The target was the PEGA domain-containing protein from Hydrogenovibrio sp. SC-1.

Target sequence: MKLNYFLVFFVALNILGCGGKNDTEPGGLDCTTSVYPGIAVYVFDQETDSPISCGATVVIGNGSFTETVTEVNLYDGFEGNCINFGALEGMVGKGSYTVIVSKVGYQDYVATDVEVVEGYCGVITTDVEVYLSK

Starting minibinder sequence: NELFEELKKDKRAARRVFRFMIRAARDDPELHRKAYRLGDRFIEAKDAGEAEEKAEEFSEGLDYLEEEIEKLLQ

Modelled complex:
């Protein structure tokens, strides 16, 4: 009961990487056509634990580089676009970043040394869970 | 479903598990949409105190997602 079957599966997947070995080889590995963000930010109210990603602003920086994200990534047809799994996604590559999250009515949040690495099939998304205080 | 019982205990842990499933299904648009929808419904039901009332729906959905994601990642 304590050892969740899905958690074991999750750990195994991290070891295997994206489809097994090196990047694409003829007749072997087929890396997905999907483009993954380097950083995905999920924003919640610290006190209520409610999702508040809509209207939030995420600034991702690395030295002179800056990317600002203001739209939450949601699929077509979903109601309530600011739900638990909507993310502000930065299309950044390998590197170490500072992530600043702001929203009207909340104190800014700063995460430093957010590492983005690459695997066999490209960037591996780094999730950042942010809990904002008023 | 054993995963369902674990997810009911801790909302933040449930978010992490659903986030994993949603990302794992990203290359299959239909499965990705189903994972996202089930996760959203689960968290909303938990917030409303309705997770037990909808246990059959969530157990069936989780069984389906676990099976299909495992195939996708093979």
């Amino acid at each position: 009961m304590k050892l969740n079957y899905f958690l074991v599966f999750f750990v195994a997947l991290n070891i295997l990487g994206c489809g097994g070995k090196n990047d694409t080889e003829p007749g072997g590995l087929d890396c997905t056509t999907s483009v993954y963000p380097g950083i995905a930010v999920y924003v919640f109210d610290q006190e209520t634990d409610s999702p508040i990603s809509c209207g939030a602003t995420v600034v991702i920086g690395n030295g002179s580089f800056t990317e600002t994200v203001t739209e939450v990534n949601l699929y077509d047809g979903f109601e309530g676009n600011c739900i638990n799994f909507g993310a502000l996604e930065g299309m950044v590559g390998k590197g170490s970043y500072t992530v600043i999250v702001s929203k009207v009515g909340y104190q800014d949040y700063v995460a430093t040394d957010v590492e983005v690495v690459e695997g066999y099939c490209g960037v591996i998304t780094t999730d950042v869970e942010v809990y904002l205080s008023k | 479903n054993e995963l369902f019982e674990e997810l009911k205990k801790d909302k933040r842990a449930a978010r992490r598990v659903f986030r994993f499933m949603i990302r794992a299904a990203r290359d299959d648009p239909e499965l990705h949409r189903k994972a996202y929808r089930l996760g959203d419904r689960f968290i909303e039901a938990k917030d409303a105190g309705e997770a037990e009332e909808k246990a059959e729906e969530f157990s069936e959905g989780l069984d389906y997602l676990e099976e299909e994601i495992e195939k996708l990642l093979q």

All structures and binding effects described here were predicted by computation, and none was measured.

The first variant combined R26K, G39M and L73F. In the binder, R26 on helix 2 lay against the target's Y36, G39 on helix 3 grazed the target's F85, and L73 on helix 4 had no lasting contact. Per the model, the three swaps probably lowered affinity sharply. No reliable bound arrangement emerged, and the loss could not be assigned to any one swap. The starting design remained the parent, the best design so far and the basis for further swaps.

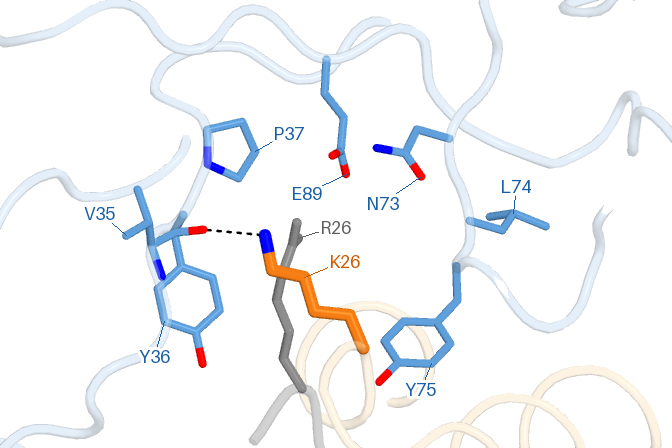
R26K near the target's Y36 and Y75, with the old side chain gray, the new one orange and target residues blue. These views use one predicted model apiece and draw its polar contacts as dashes; the text goes by what most predictions agree on, which may be fewer bonds.

R16N changed a helix 2 arginine that formed a salt bridge with E129, on a target strand. With asparagine swapped in, the design ended up a far weaker predicted binder and could not be placed with confidence. The short, neutral amide presumably lacked the reach or the charge to pair with the glutamate.

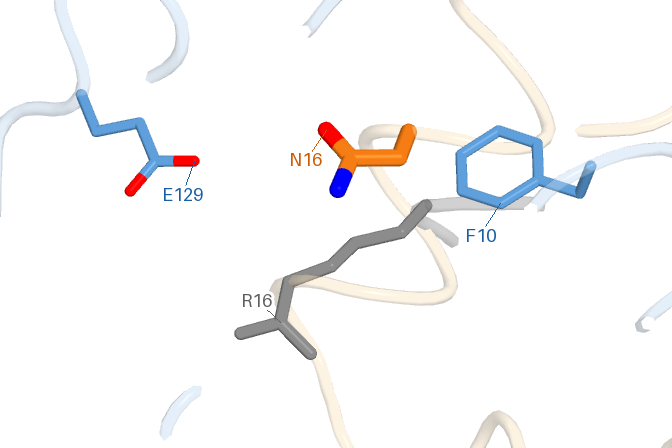
R16N with the target's F10 and E129.

R23Q, also on helix 2, replaced an arginine that rested on the target's T125 and paired with its D127. This variant's affinity was estimated to be close to the parent's. In a shifted pose, Q23 hydrogen-bonded to the target's Y42 and D127, and the binder's R15 gained a hydrogen bond to Y131. These bonds may have offset the lost salt bridge, but with no net gain the parent stayed.

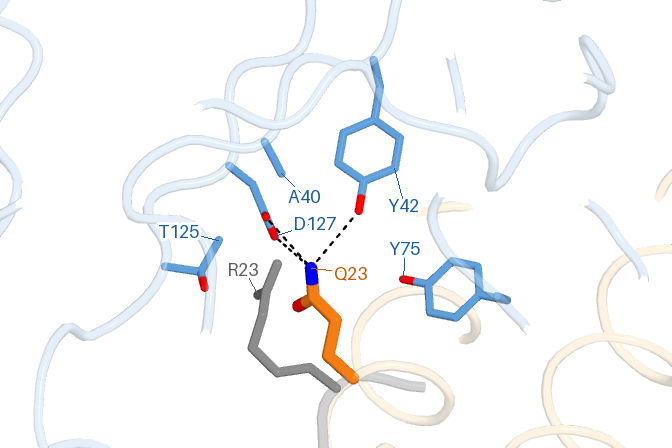
R23Q with the target's Y42, T125 and D127.

F18Y, R23L and R26K were made together on helix 2, where F18 touched the target's F85, R23 its T125 and D127, and R26 its Y36. The combination was expected to weaken binding greatly. It gave no dependable pose. R26K had now appeared in two heavy losses, but always with other swaps, so its own effect was unknown.

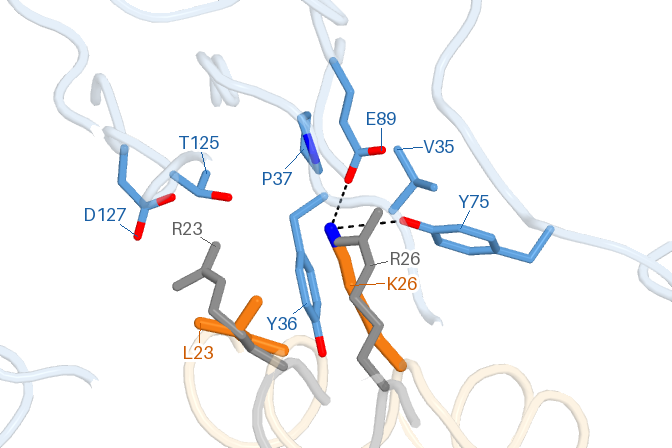
R26K and R23L near the target's Y36, T125 and D127.

R19K altered a helix 2 arginine that lay across the target's Y42, D127 and E129 and formed salt bridges with both acids. If lysine was introduced, the model predicted, binding would weaken. K19 kept both salt bridges and the Y42 contact, but fitted less closely against the acids. The pose moved, and the binder's R16 lost its bridge to E129. Charge alone was apparently insufficient, and arginine's broad, flat guanidinium group may have suited these strands better.

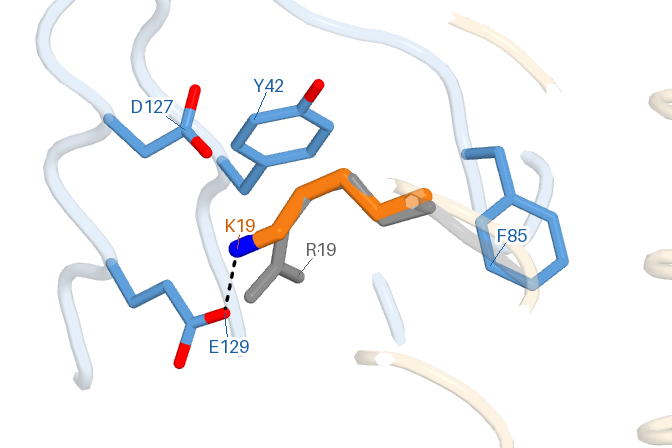
R19K with the target's Y42, F85, D127 and E129.

E66V replaced a helix 4 glutamate that had no consistent partner on the target. Our calculations indicated that it was roughly neutral toward complex formation. The pose shifted and V66 met V8, in the target's hydrophobic N-terminal stretch. This small nonpolar contact seemed to add little, and the swap was not kept.

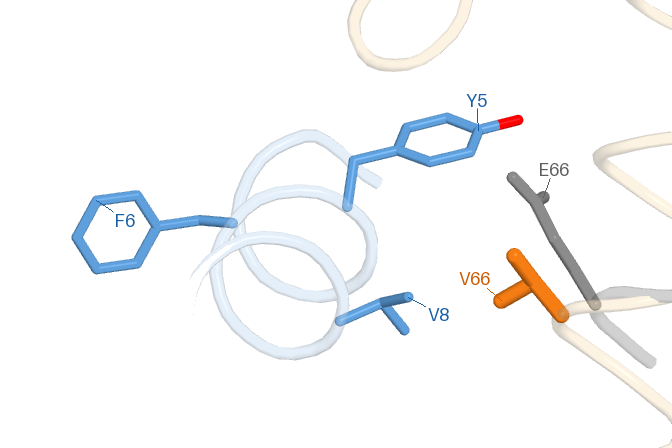
E66V with the target's Y5, F6 and V8.

R23F put an aromatic ring in place of the binder arginine that met the target's T125 and D127. Per the model, it probably cut affinity severely. No credible complex was found. Since neutral glutamine had been tolerated, the lost charge was an unlikely sole cause. More plausibly, a bulky, rigid ring fitted poorly beside the aspartate.

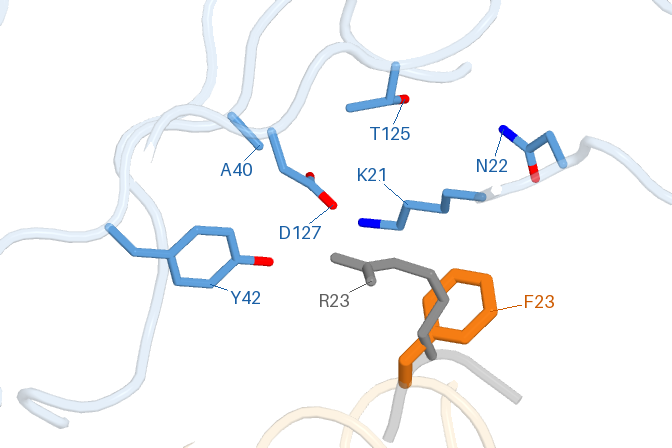
R23F with the target's Y42, T125 and D127.

R16Q exchanged the binder's salt-bridge partner for E129 for an amide one carbon longer than asparagine. With this swap, the design ended up a much weaker binder in the prediction, again without a trustworthy pose. The extra length did not help, suggesting that the position needed arginine's charge, its full reach, or both.

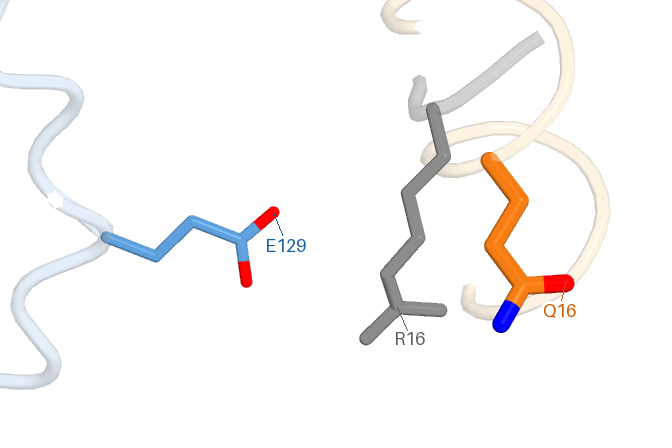
R16Q with the target's E129.

E6D shortened a helix 1 glutamate that made no regular contact with the target. The variant's affinity was estimated to be about that of the parent. D6 was likewise unengaged, although the pose shifted and the binder's Y36 gained a hydrogen bond to the backbone of the target's F85. Exchanging acids outside the interface apparently mattered little, and the parent was retained.

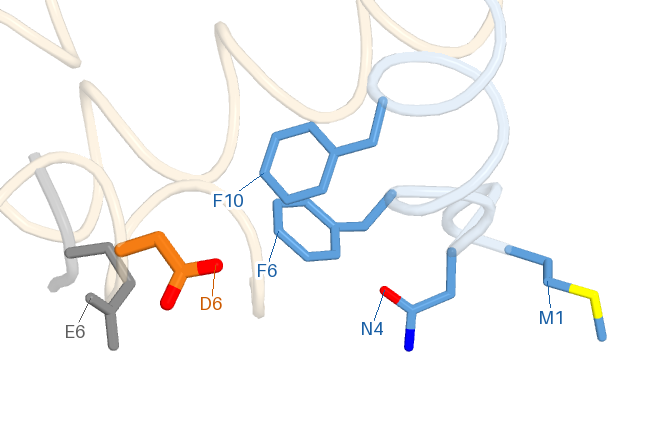
E6D with the target's M1, N4, F6 and F10.

L3Y enlarged another helix 1 residue with no stable target contact. It was expected to leave binding much as it was. Y3 found no partner either. As the pose adjusted, the binder's R15 reached the target's F85, while its R16 lost the bridge to E129 and its D40 left I83. The swap was set aside, but it suggested that this bridge alone might not explain the need for R16.

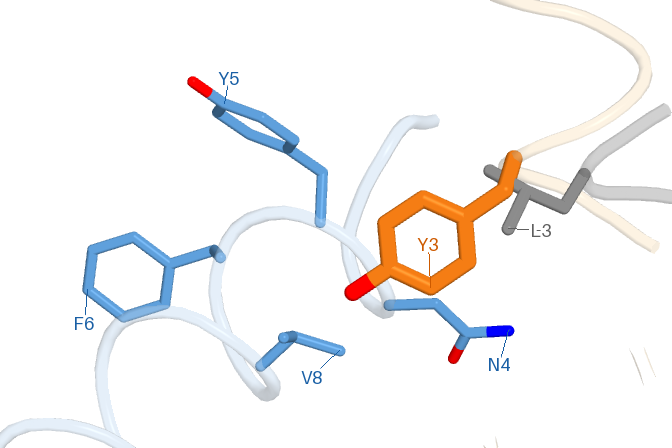
L3Y with the target's N4, Y5, F6 and V8.

G39L added a side chain on helix 3 where glycine only brushed the target's F85. If leucine was introduced, binding was predicted to weaken drastically. The model could not settle on a complex. Glycine probably left room for the F85 ring that leucine would fill. The same crowding could have affected the earlier variant containing G39M.

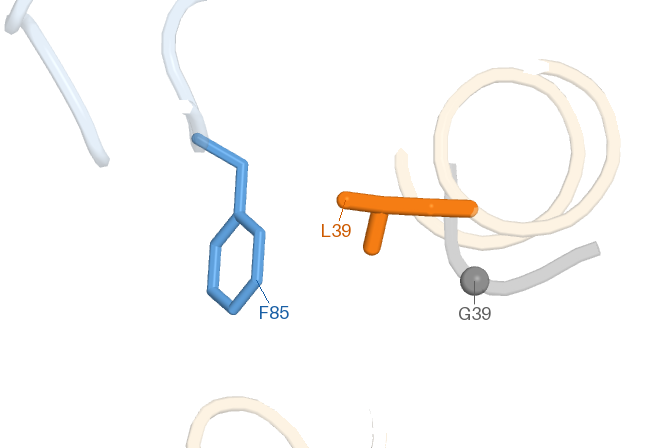
G39L with the target's F85.

R23V placed a small, branched side chain at the binder position that had engaged the target's T125 and D127. Our calculations indicated little effect on complex formation. V23 made no persistent contact. In the altered pose, the binder's R15 bonded to Y131 and its R19 touched F85, while its I43 lost F85. The salt bridge at position 23 thus looked dispensable, and phenylalanine's problem was more likely bulk than nonpolar character. The parent was unchanged.

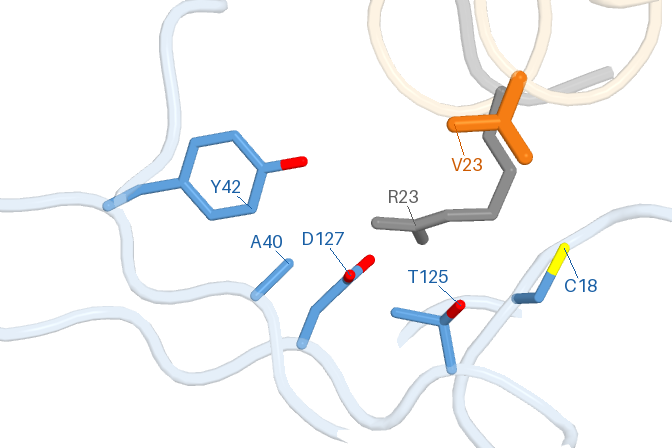
R23V with the target's Y42, T125 and D127.

R33E reversed the charge of a helix 3 residue that leaned on F78, in a target loop. Per the model, it probably did not alter affinity appreciably. The pose shifted, and E33 lay against the target's Y75 instead. The binder's D40 took up contact with F78, its R37 bonded to the D76 backbone, and its R15 reached F85. This region seemed able to rearrange around either charge, and the swap was not adopted.

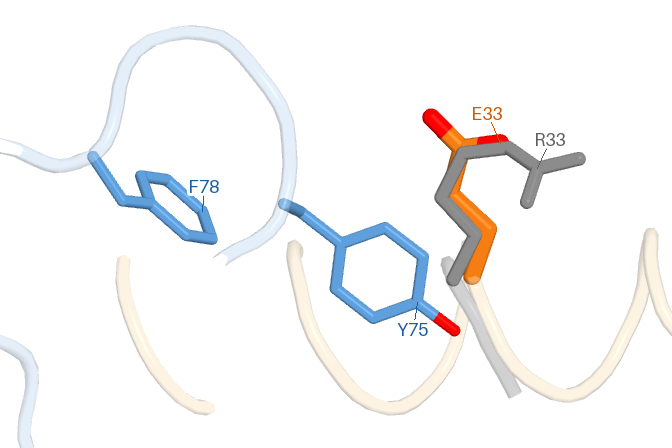
R33E with the target's Y75 and F78.

F18L replaced the helix 2 ring that sat against the target's F85 with a smaller aliphatic group. With leucine swapped in, the design ended up a stronger predicted binder and became the parent. L18 still touched F85, and the binder's R15 now did too. The binder's Y36 and D40 gained hydrogen bonds to the target backbone at N73 and N84, respectively. Leucine may have let this loop nestle closer while preserving the hydrophobic contact.

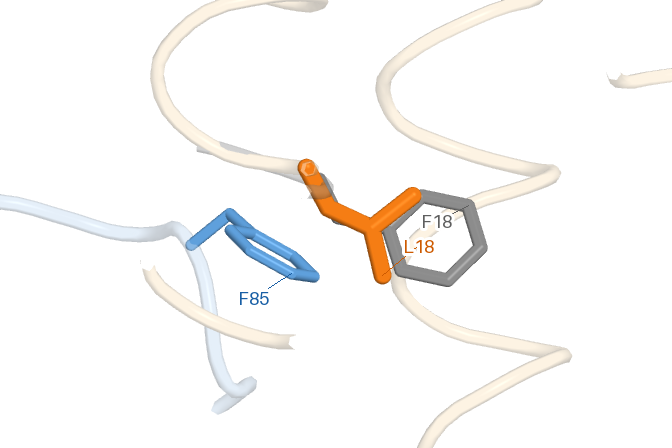
F18L with the target's F85.

D10Q changed an aspartate in the loop between binder helices 1 and 2 that had no sustained target contact. The variant's affinity was estimated to be far lower than the new parent's. In a shifted pose, Q10 touched the target's F6 and the binder's K8 touched D49. However, the binder's R16 lost its packing against E129, and its D27 and D40 lost hydrogen bonds to the target's Y36 and the N84 backbone. Aspartate often stabilizes the start of a helix, so D10 may have helped position helix 2.

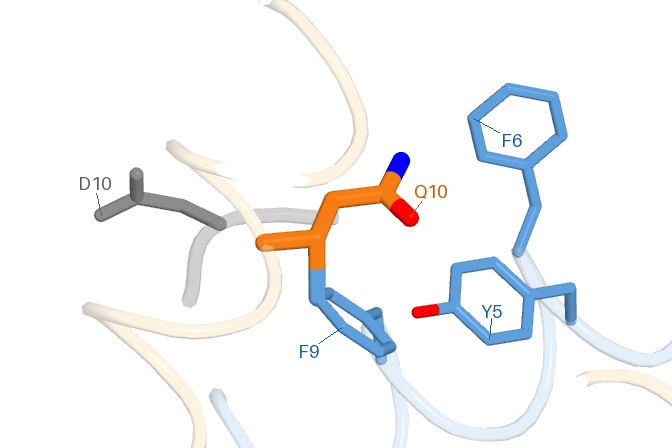
D10Q with the target's Y5, F6 and F9, the old binder laid onto the new pose.

Y36V trimmed a helix 3 tyrosine of the binder that touched the target's Y75, F78, I83 and F85 and hydrogen-bonded to the backbone at N73 and G86. The swap was expected to improve binding, and it was carried forward with F18L. V36 kept only the F78 contact. The binder's R15 traded a hydrogen bond to N84 for one to Y131, its H32 lost a bond to Y75, and its E66 met Y5. The contacts did not explain the gain, though tyrosine may have crowded the loop.

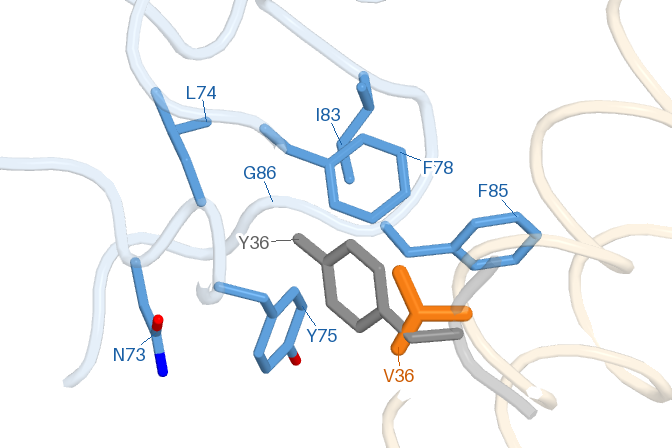
The binder's Y36V with the target's Y75, F78, I83 and F85.

R12H, R26Y and I69M came as a set. On binder helix 2, R12 paired with the target's D49 and rested on Y131, while R26 lay against the target's Y36. I69, on helix 4, touched the target's F9. If all three were introduced, the model forecast, binding would weaken greatly. No convincing pose remained. Largely uncharged histidine would be a poor partner for D49, but no swap could be singled out.

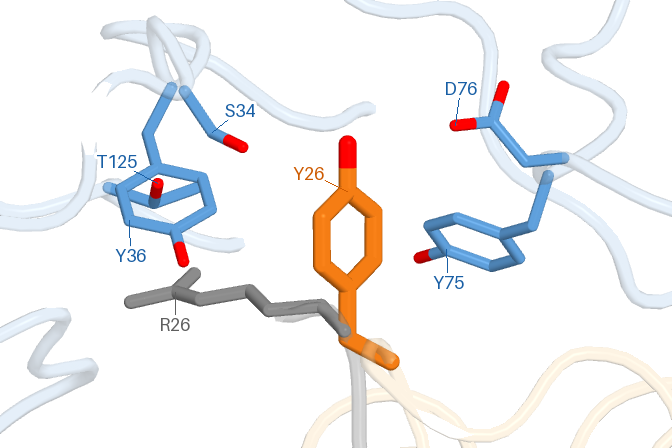
R26Y with the target's S34, Y36, Y75 and T125.

I69W alone enlarged the helix 4 residue that touched the target's F9. Our calculations indicated that it strongly disfavored complex formation. W69 met the target's L13 and L16 in a displaced pose, and the binder's E2, L3 and F20 lost their contacts with K2, F6 and F10, respectively. The large indole may have disturbed the fit against the target's N-terminal stretch.

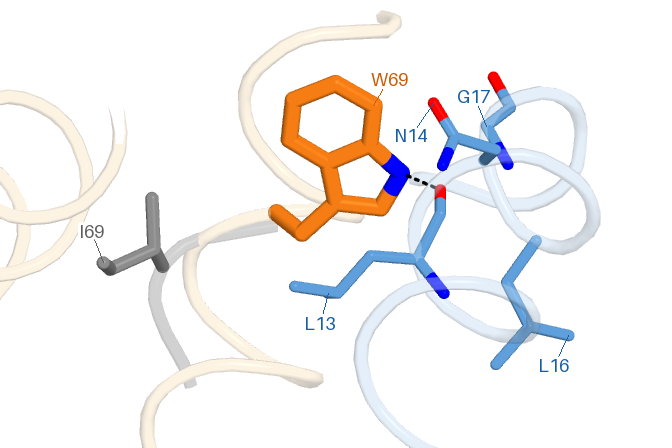
I69W with the target's L13, N14 and L16, the old binder laid onto the new pose.

V17A, F20R and E66Q all changed binder residues facing that stretch. On helix 2, V17 touched the target's F6, and F20 its F9, F10 and L13. On helix 4, E66 touched its Y5. Per the model, the trio probably boosted affinity, and it was kept. None of the new residues held a steady target contact. The pose shifted, the binder's E2 and L3 also let go of the stretch, and its R15 bonded to N84 again in place of Y131. Releasing the N-terminal stretch may have favored the main interface, but no individual swap could be credited.

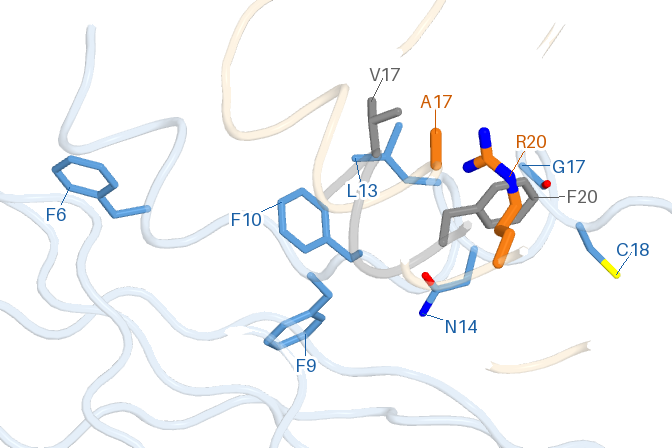
F20R and V17A with the target's F6, F9, F10 and L13.

That variant was the best design overall. It carried V17A, F18L, F20R, Y36V and E66Q, had a confidently modelled interface, and was predicted to bind far better than the starting design.

Final sequence: NELFEELKKDKRAARRALRRMIRAARDDPELHRKAVRLGDRFIEAKDAGEAEEKAEEFSEGLDYLQEEIEKLLQ

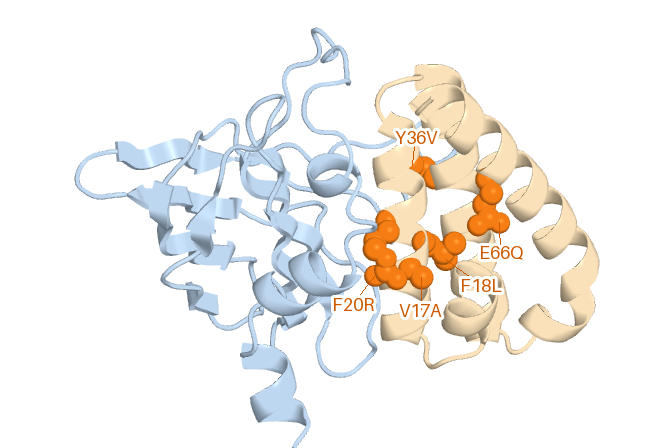
The whole final complex, with the target pale blue, the binder pale orange and side chains that differ from the start as orange spheres.

For this target, the predictions favored a row of arginines on binder helix 2 facing acidic residues. R12 and R15 paired with the target's D49, R16 with E129, and R19 with D127 and E129, while R12, R15 and R19 also lay against the rings of Y131, F44 and Y42, respectively. Single swaps supported arginine at 16 and 19, whereas the case for 12 and 15 rested mainly on their contacts. Binder position 23 accepted arginine, glutamine or valine. Nearby, the binder's R26 and D27 engaged the target's Y36.

Against the target's aromatic loop, the predictions favored modest nonpolar side chains. The binder's L18, I22 and I43 met F85, and its V36 finally rested on Y75, with glycine at 39 apparently leaving needed room. The binder's R37 and D40 added hydrogen bonds to the target's D76 and N84.

The predictions argued against neutral amides at binder position 16, lysine at 19, phenylalanine at 23, leucine at 39, tryptophan at 69 and glutamine in place of the loop's D10. They gave no reason to pursue added hydrophobic contact with the target's N-terminal stretch.